Mutations in a minibinder against a bacterial DUF86 domain-containing protein

The target was a bacterial DUF86 domain-containing protein.

Target sequence: MKSNKTYLQHILEMISRIESATSGGKDAFVGSALHQDAVLRNLHTMTETTQRLSADFKKSNPEIEWATLAAFRNVLVHDYLGIDIEVVWAVVTKDIPDFKGKISKILSDLA

Starting binder sequence: MFPFMLEFIISQIPKLMEELEEEEEEEEEGAGEGEERERARRRIERIEEILEDQVKALVEVLRERRSQ

Backbone model:
């Protein structure tokens, strides 16, 4: 049985992998199928991990929009559409830092 | 909130609808070939299931925002 703390640590680890795959900048990311695949895989696993968090935990942390994360995960598992890599870049560089900050604060408060 | 995740989610609906129209056109062109028509039907059903899931997910996002 895994705890909410363990899941939060996994989320931060997956974010760290996403950051590594995008650290070379936008042009490098757009030109690298390998880094794009790594980002998409870690985004999928990250959002799936958020679904393991308890209902009580999510209810206690409403500053995170859990329904949007779940809906985003659903898009990532349906492999029927061309992925707009420009929007993925925006998710990684704009949405993810905000999410990381919120997860980091929650994890710090548990310590 | 996640404005770019939401943009990504919303942008998929027109793409799914366009794909559905293309598959429906292919099914009509394949009329009279049972196995190919059946494969087209299964793809159409899968796209419809994805659309239903996406609409349900968006409704849940809206409900969560109202409870804020």
């Amino acid at each position: 049985m895994k705890s909410n703390k363990t899941y939060l640590q996994h989320i931060l680890e997956m974010i760290s992998r996403i950051e590594s795959a995008t650290s070379g900048g936008k042009d490098a990311f757009v030109g690298s199928a390998l880094h794009q695949d790594a980002v998409l895989r870690n985004l999928h696993t990250m959002t799936e991990t958020t679904q393991r968090l308890s209902a009580d935990f999510k209810k206690s942390n409403p500053e995170i929009e859990w329904a949007t994360l779940a809906a985003f995960r659903n898009v990532l598992v349906h492999d029927y559409l061309g992925i707009d890599i420009e929007v993925v870049w925006a998710v990684v560089t704009k949405d993810i830092p905000d999410f990381k900050g919120k997860i980091s604060k929650i994890l710090s408060d548990l310590a | 909130m996640f404005p770019f995740m939401l943009e990504f989610i919303i942008s998929q609906i027109p793409k799914l609808m366009e794909e559905l129209e293309e598959e429906e056109e292919e099914e009509e062109e394949g009329a009279g070939e049972g196995e190919e028509r059946e494969r087209a039907r299964r793809r159409i059903e899968r796209i419809e299931e994805i659309l239903e899931d996406q609409v349900k997910a968006l409704v849940e996002v809206l409900r969560e925002r109202r409870s804020q």

Nothing was measured experimentally, and all structures and effects on binding are model predictions.

The first candidate changed the starting binder, the initial baseline, from M to V at position 5 and R to F at 65. M5 had packed against target L69, F72, V91 and D95, and R65 had formed a salt bridge with target E65. The mutations were predicted to compromise affinity. No reliable binding arrangement emerged, so the shortened hydrophobic side chain and the removed charge were both possible causes.

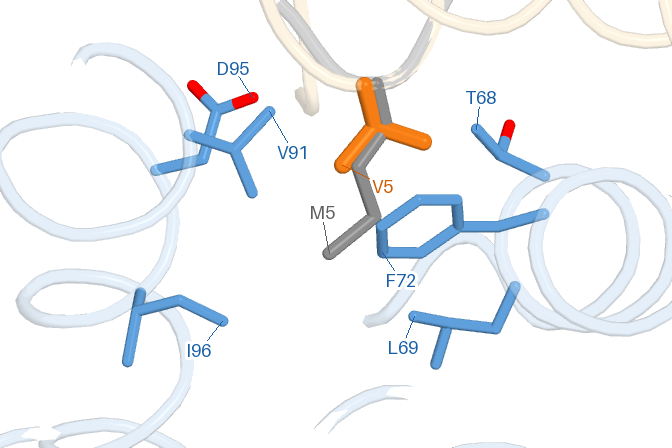
M to V at binder position 5 near target L69, F72 and V91, with the old side chain gray, the new one orange and target residues blue. These views use one predicted model apiece and draw its polar contacts as dashes; the text goes by what most predictions agree on, which may be fewer bonds.

Candidate 2 combined F to Y at position 8 with E to D at 64. F8 had lain against target F72, V75, I83, V87 and V88, and E64 had hydrogen-bonded to the target's A67 backbone. Its predicted hold was neither firmer nor looser than the baseline's. Y8 gained a hydrogen bond to the target's D84 backbone but left I83 and V88, while D64 lost its hydrogen bond, so gains and losses may have cancelled.

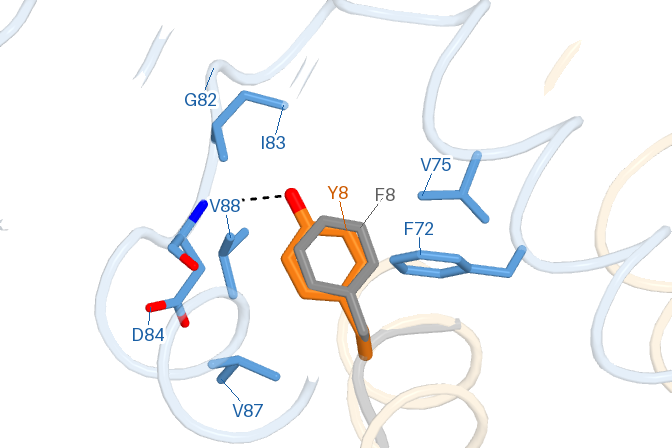
F to Y at position 8, with target F72, V75, D84 and V87.

Candidate 3 changed R to E at position 46, in the binder's second helix, where the arginine had rested on target Y80. The modelled interaction benefited, and this became the baseline. E46 made no lasting contact, but binder Q12 now touched target Y80 and hydrogen-bonded to the L81 backbone, and binder E19 reached L81. Removing the arginine may have let this target loop settle against the first helix.

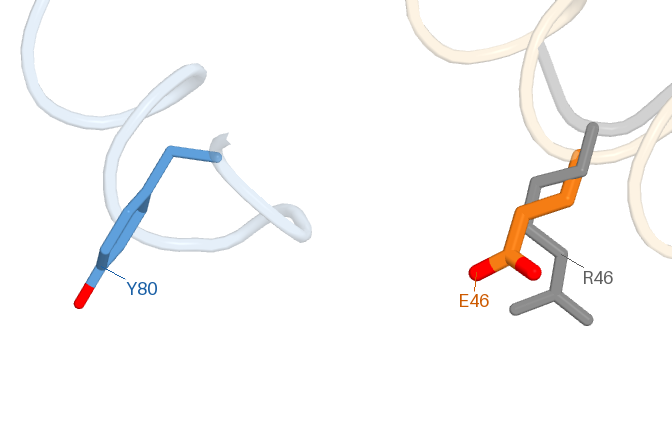
R to E at position 46, with target Y80.

Candidate 4 carried F to E at position 2, R to K at 43, I to L at 50 and E to R at 64. F2 had covered target E65, T68, L69, D95 and F99. Binder R43, I50 and E64 had met target D79, H78 and A67, respectively. The mutations were predicted to compromise affinity severely. E2 abandoned most of that packing and sat near the like charge of target E65, a plausible penalty. K43 also lost the salt bridge to target D79, and R64 moved to target P62.

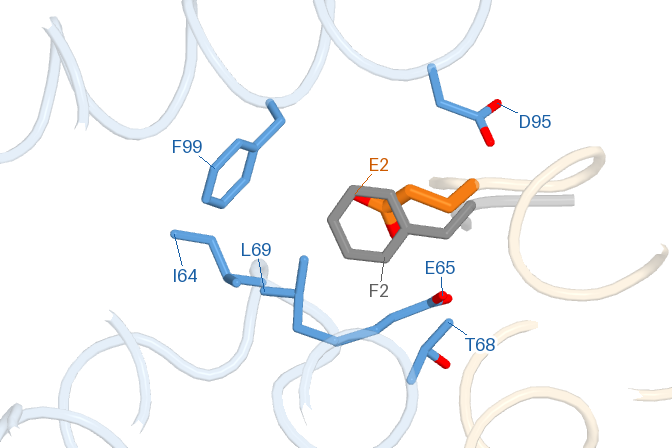
F to E at position 2, with target E65, L69, D95 and F99.

Candidate 5 introduced R to W at position 43 and A to I at 57, replacing the partners of target D79 and A71. Judged against the baseline, its computed hold was much looser. W43 made no stable contact, I57 pressed against target A67 and A71, and binder E64 lost hold of A67. The missing salt bridge or crowding by the branched isoleucine could have been responsible.

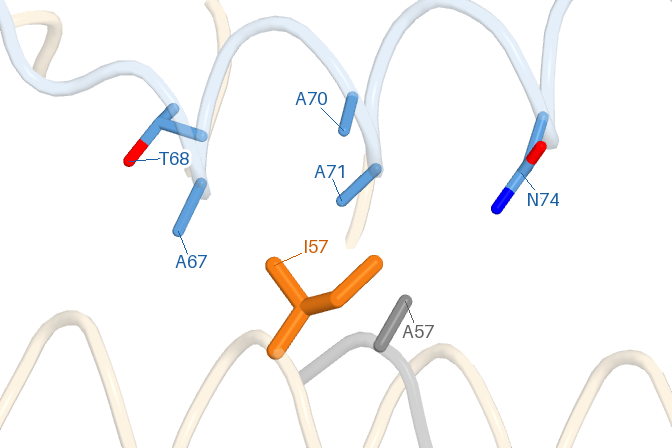
A to I at position 57, with target A67 and A71.

Candidate 6 changed I to R at position 50, which had packed against target H78. The predicted interaction suffered. R50 kept that contact and added a salt bridge to target D79, but binder M5, E7 and F8 lost packing against target D95, V87 and V88, respectively. The new charge pair apparently did not compensate for poorer seating of the first helix.

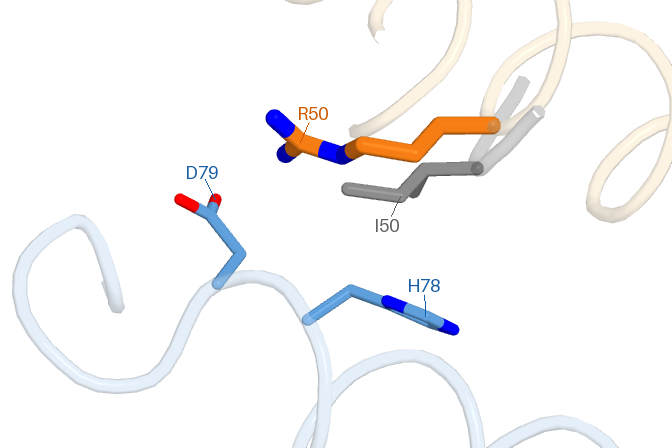
I to R at position 50, with target H78 and D79.

Candidate 7 paired K to R at position 15 with A to D at 57. K15 had touched target L81 and hydrogen-bonded to the G82 backbone, and A57 had touched target A71. The mutations left predicted affinity about unchanged. R15 kept the hydrogen bond and formed a salt bridge with target D84, and D57 hydrogen-bonded to target N74. Binder Q12 lost its bond to the target's L81 backbone, perhaps offsetting these gains.

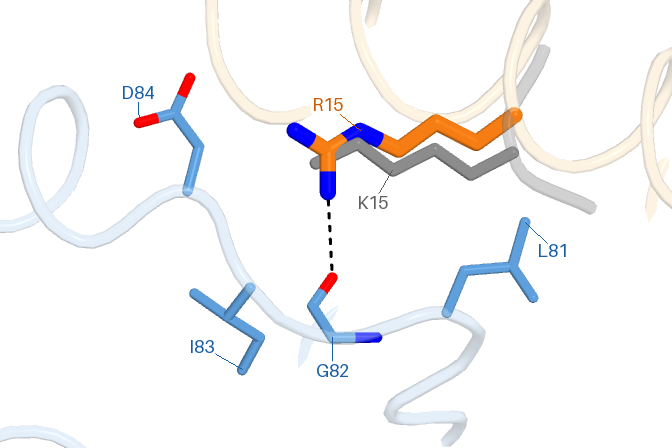
K to R at position 15, with target L81, G82 and D84.

Candidate 8 carried F to L at position 4, I to L at 50, D to S at 53 and E to D at 64. F4 had packed against target A90, V91, K94 and D95, and D53 had only grazed target N74 and H78. I50 and E64 had contacted target H78 and A67. Its modelled hold was looser than the baseline's. L4 kept the same partners, and L50 and S53 engaged target N74, but the shorter D64 no longer reached the target. As in candidates 4 and 6, which also replaced I50, first-helix packing was lost, though no single cause was isolated.

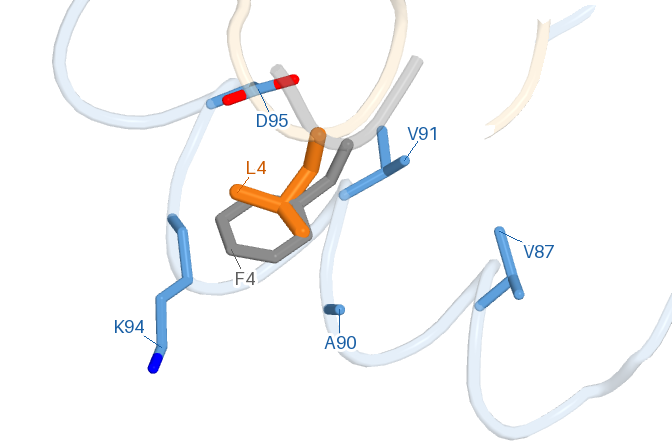
F to L at position 4, with target A90, V91, K94 and D95.

Candidate 9 made only the mutation K to R at position 15, beside target L81 and G82. The computed interaction suffered. R15 again paired with target D84, while binder Q12 lost target Y80 and its bond to the L81 backbone, apparently a poor exchange. Since candidate 7 differed only in having D57, that aspartate had probably offset the cost there.

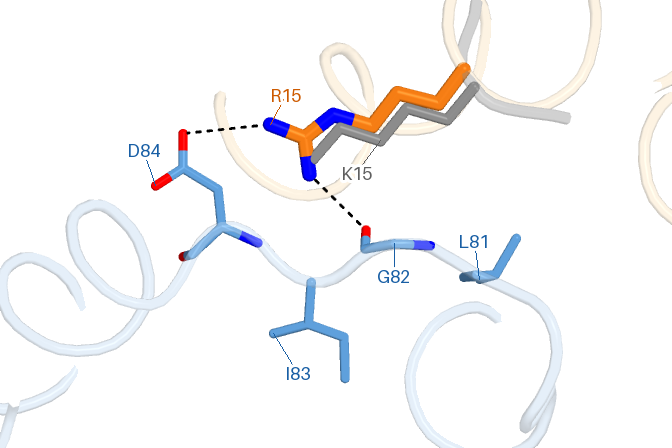
K to R at position 15, with target G82, I83 and D84.

Candidate 10 combined F to I at position 8, I to E at 50, V to A at 61 and Q to S at 68. F8 had occupied the hydrophobic patch around target F72 and V87, and I50 had touched target H78. V61 had packed against target A67 and T68, and Q68 had hydrogen-bonded to the target's P62 backbone. The mutations were predicted largely to spare affinity. I8 still reached the patch, and E50 and A61 kept their partners, although S68 lost its bond. Smaller nonpolar residues thus seemed tolerable at 8 and 61, at least in this combination.

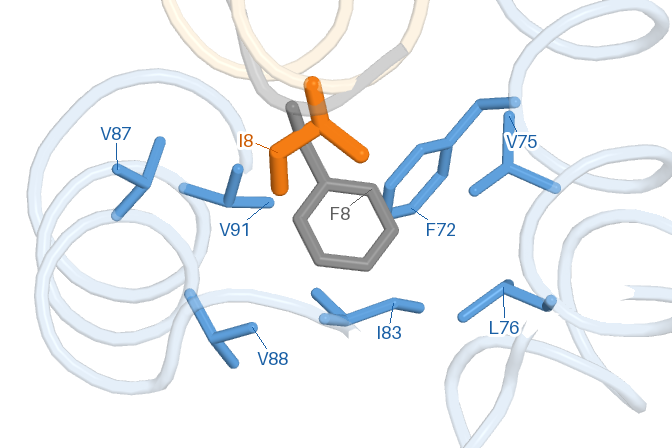
F to I at position 8, with target F72, V75, I83 and V87.

Candidate 11 joined S to Q at position 11 with A to D at 57. S11 had made no persistent contact, and A57 had touched target A71. Its predicted hold was firmer than the baseline's, and both mutations were carried forward. The longer Q11 hydrogen-bonded to target D84, while D57 bonded to target N74 and kept A71. Both plausibly helped by pairing with polar groups at the rim of the hydrophobic patch.

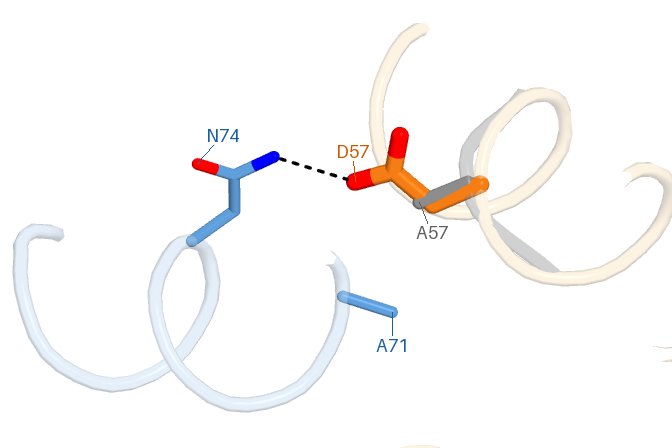
A to D at position 57, with target A71 and N74.

Candidate 12 changed V to T at position 61, where the valine had packed against target A67 and T68. The modelled interaction suffered greatly. T61 kept target T68 but lost A67. Threonine resembles valine in shape, and alanine had been tolerated, so the likely cost was placing a hydroxyl in a nonpolar contact.

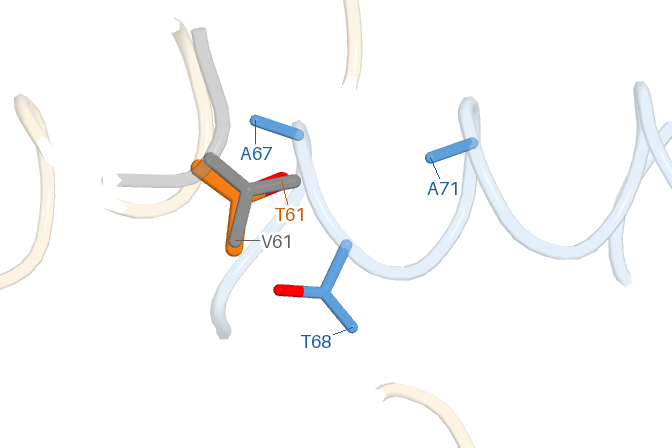
V to T at position 61, with target A67, T68 and A71.

Candidate 13 carried M to S at position 1, F to L at 2, P to D at 3 and K to R at 15. M1 had touched target I64, E65 and K102, and F2 had covered the surface around target L69 and F99. P3 had brushed target D95, and K15 had bonded to the target's L81 and G82 backbone. The mutations were predicted to boost affinity, and this became the baseline. The backbones of S1, L2 and D3 hydrogen-bonded to target D98, E65 and D95, respectively. L2 kept most of the earlier packing, R15 bonded to target G82, and binder E64 gained bonds to target T68. Replacing proline freed a backbone NH, and better anchoring of the N-terminus may explain the gain, since R15 alone had been unfavorable.

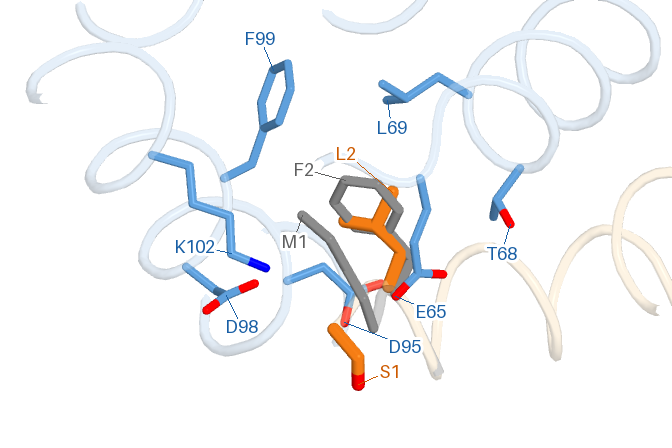
F to L at position 2 and M to S at 1, with target E65, L69, D95 and D98.

Candidate 14 changed F to Y at position 4, against target A90, V91, K94 and D95. Its computed hold was neither firmer nor looser than the baseline's. Y4 kept the same contacts, suggesting that the ring did the packing and the hydroxyl added little.

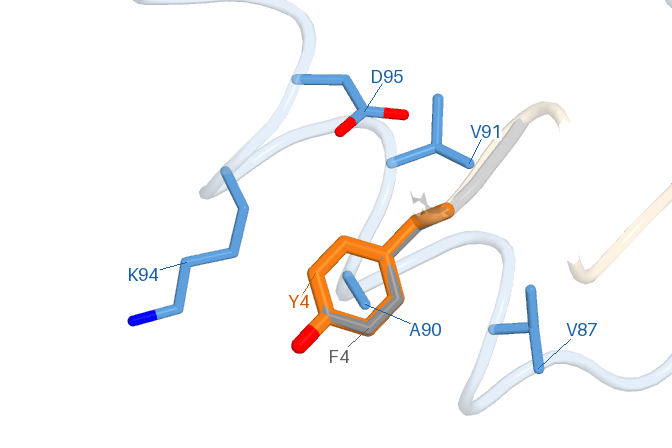
F to Y at position 4, with target A90, V91, K94 and D95.

Candidate 15 combined L to E at position 2, D to K at 3, R to Y at 15 and E to P at 60. L2 had packed around target L69, D3 and R15 had bonded to target D95 and G82, and E60 had skimmed target A67. The predicted interaction suffered badly. The binder shifted, E2 lost target L69 and D95, Y15 lost its hydrogen bond, and binder D57 left target A71 and N74. K3 kept its backbone bond. Charge at position 2 was again suspect, but proline could also have distorted the second helix.

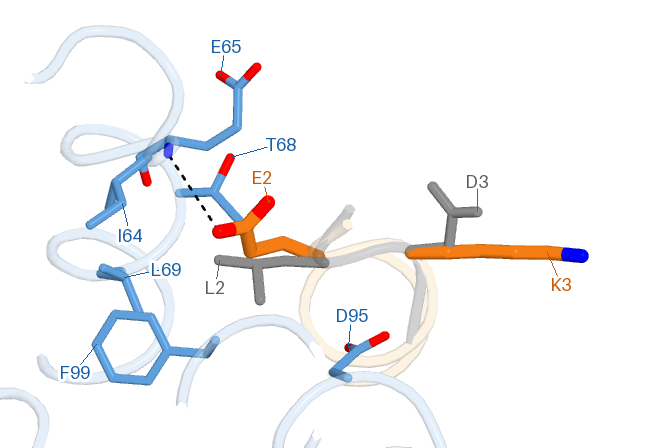
L to E at position 2 and D to K at 3, with target E65, T68, L69 and D95.

Candidate 16 changed S to Y at position 1, whose backbone had hydrogen-bonded to target D98. The mutation was predicted to compromise affinity. Y1 lay against target E65 instead, suggesting that the bulky ring drew the terminus away from its anchor.

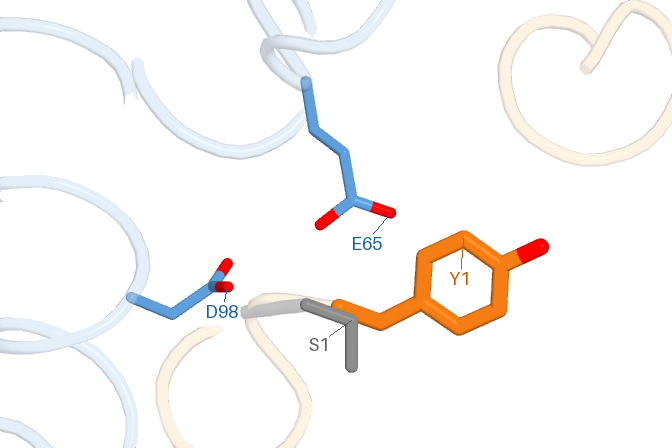
S to Y at position 1, with target E65 and D98.

Candidate 17 carried S to N at position 1, R to D at 15, V to W at 61 and Q to R at 68. The original residues had contacted target D98, G82, A67 with T68, and P62, respectively. Against the baseline, its predicted hold was far looser. The model could not place the binder with confidence. Tryptophan may have overfilled position 61, or D15 may have been repelled by target D84, but the causes could not be separated.

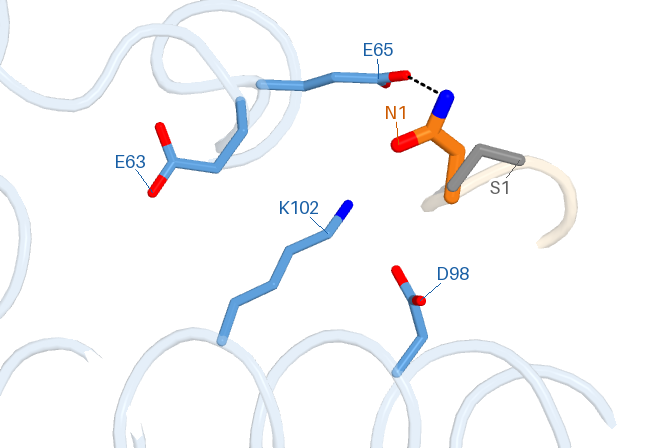
S to N at position 1, with target E65, D98 and K102.

The best design was candidate 13, which had a confidently modelled interface and was predicted to bind far better than the start. It carried S1, L2, D3, Q11, R15, E46 and D57.

Final binder sequence: SLDFMLEFIIQQIPRLMEELEEEEEEEEEGAGEGEERERARRRIEEIEEILEDQVKDLVEVLRERRSQ

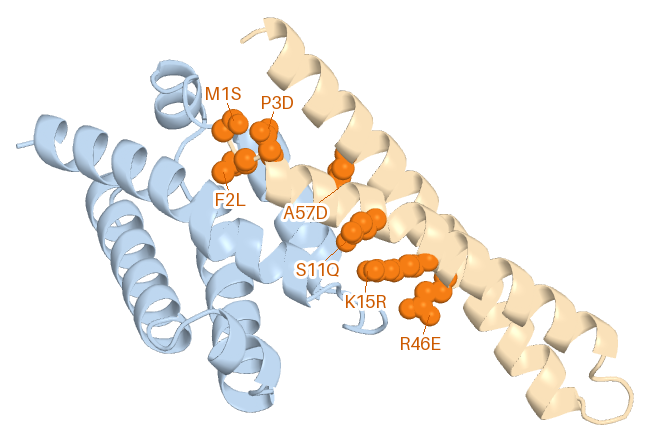
The final complex, with the target pale blue, the binder pale orange and side chains that differ from the start as orange spheres.

Overall, the predictions favored a hydrophobic face at binder positions 2, 4, 5, 8 and 9, covering target L69, F72, V75, V87 and V91. Tyrosine was accepted at 4, and tyrosine or isoleucine at 8 alongside other mutations. Around this core they favored a small residue at 1, an N-terminal backbone free to bond to target E65, D95 and D98, and polar partners for target D84 and N74 at binder positions 11 and 57. In the second helix they favored glutamate over arginine at 46 and a small nonpolar residue at 61.

The predictions argued against a bulky ring at 1, arginine at 50 and a hydroxyl at 61. With less certainty, because other mutations were present, they also disfavored glutamate at 2, valine at 5, replacement of R43, isoleucine at 57, proline at 60 and tryptophan at 61. New salt bridges to target D79 or D84 brought no predicted gain when existing contacts were lost with them.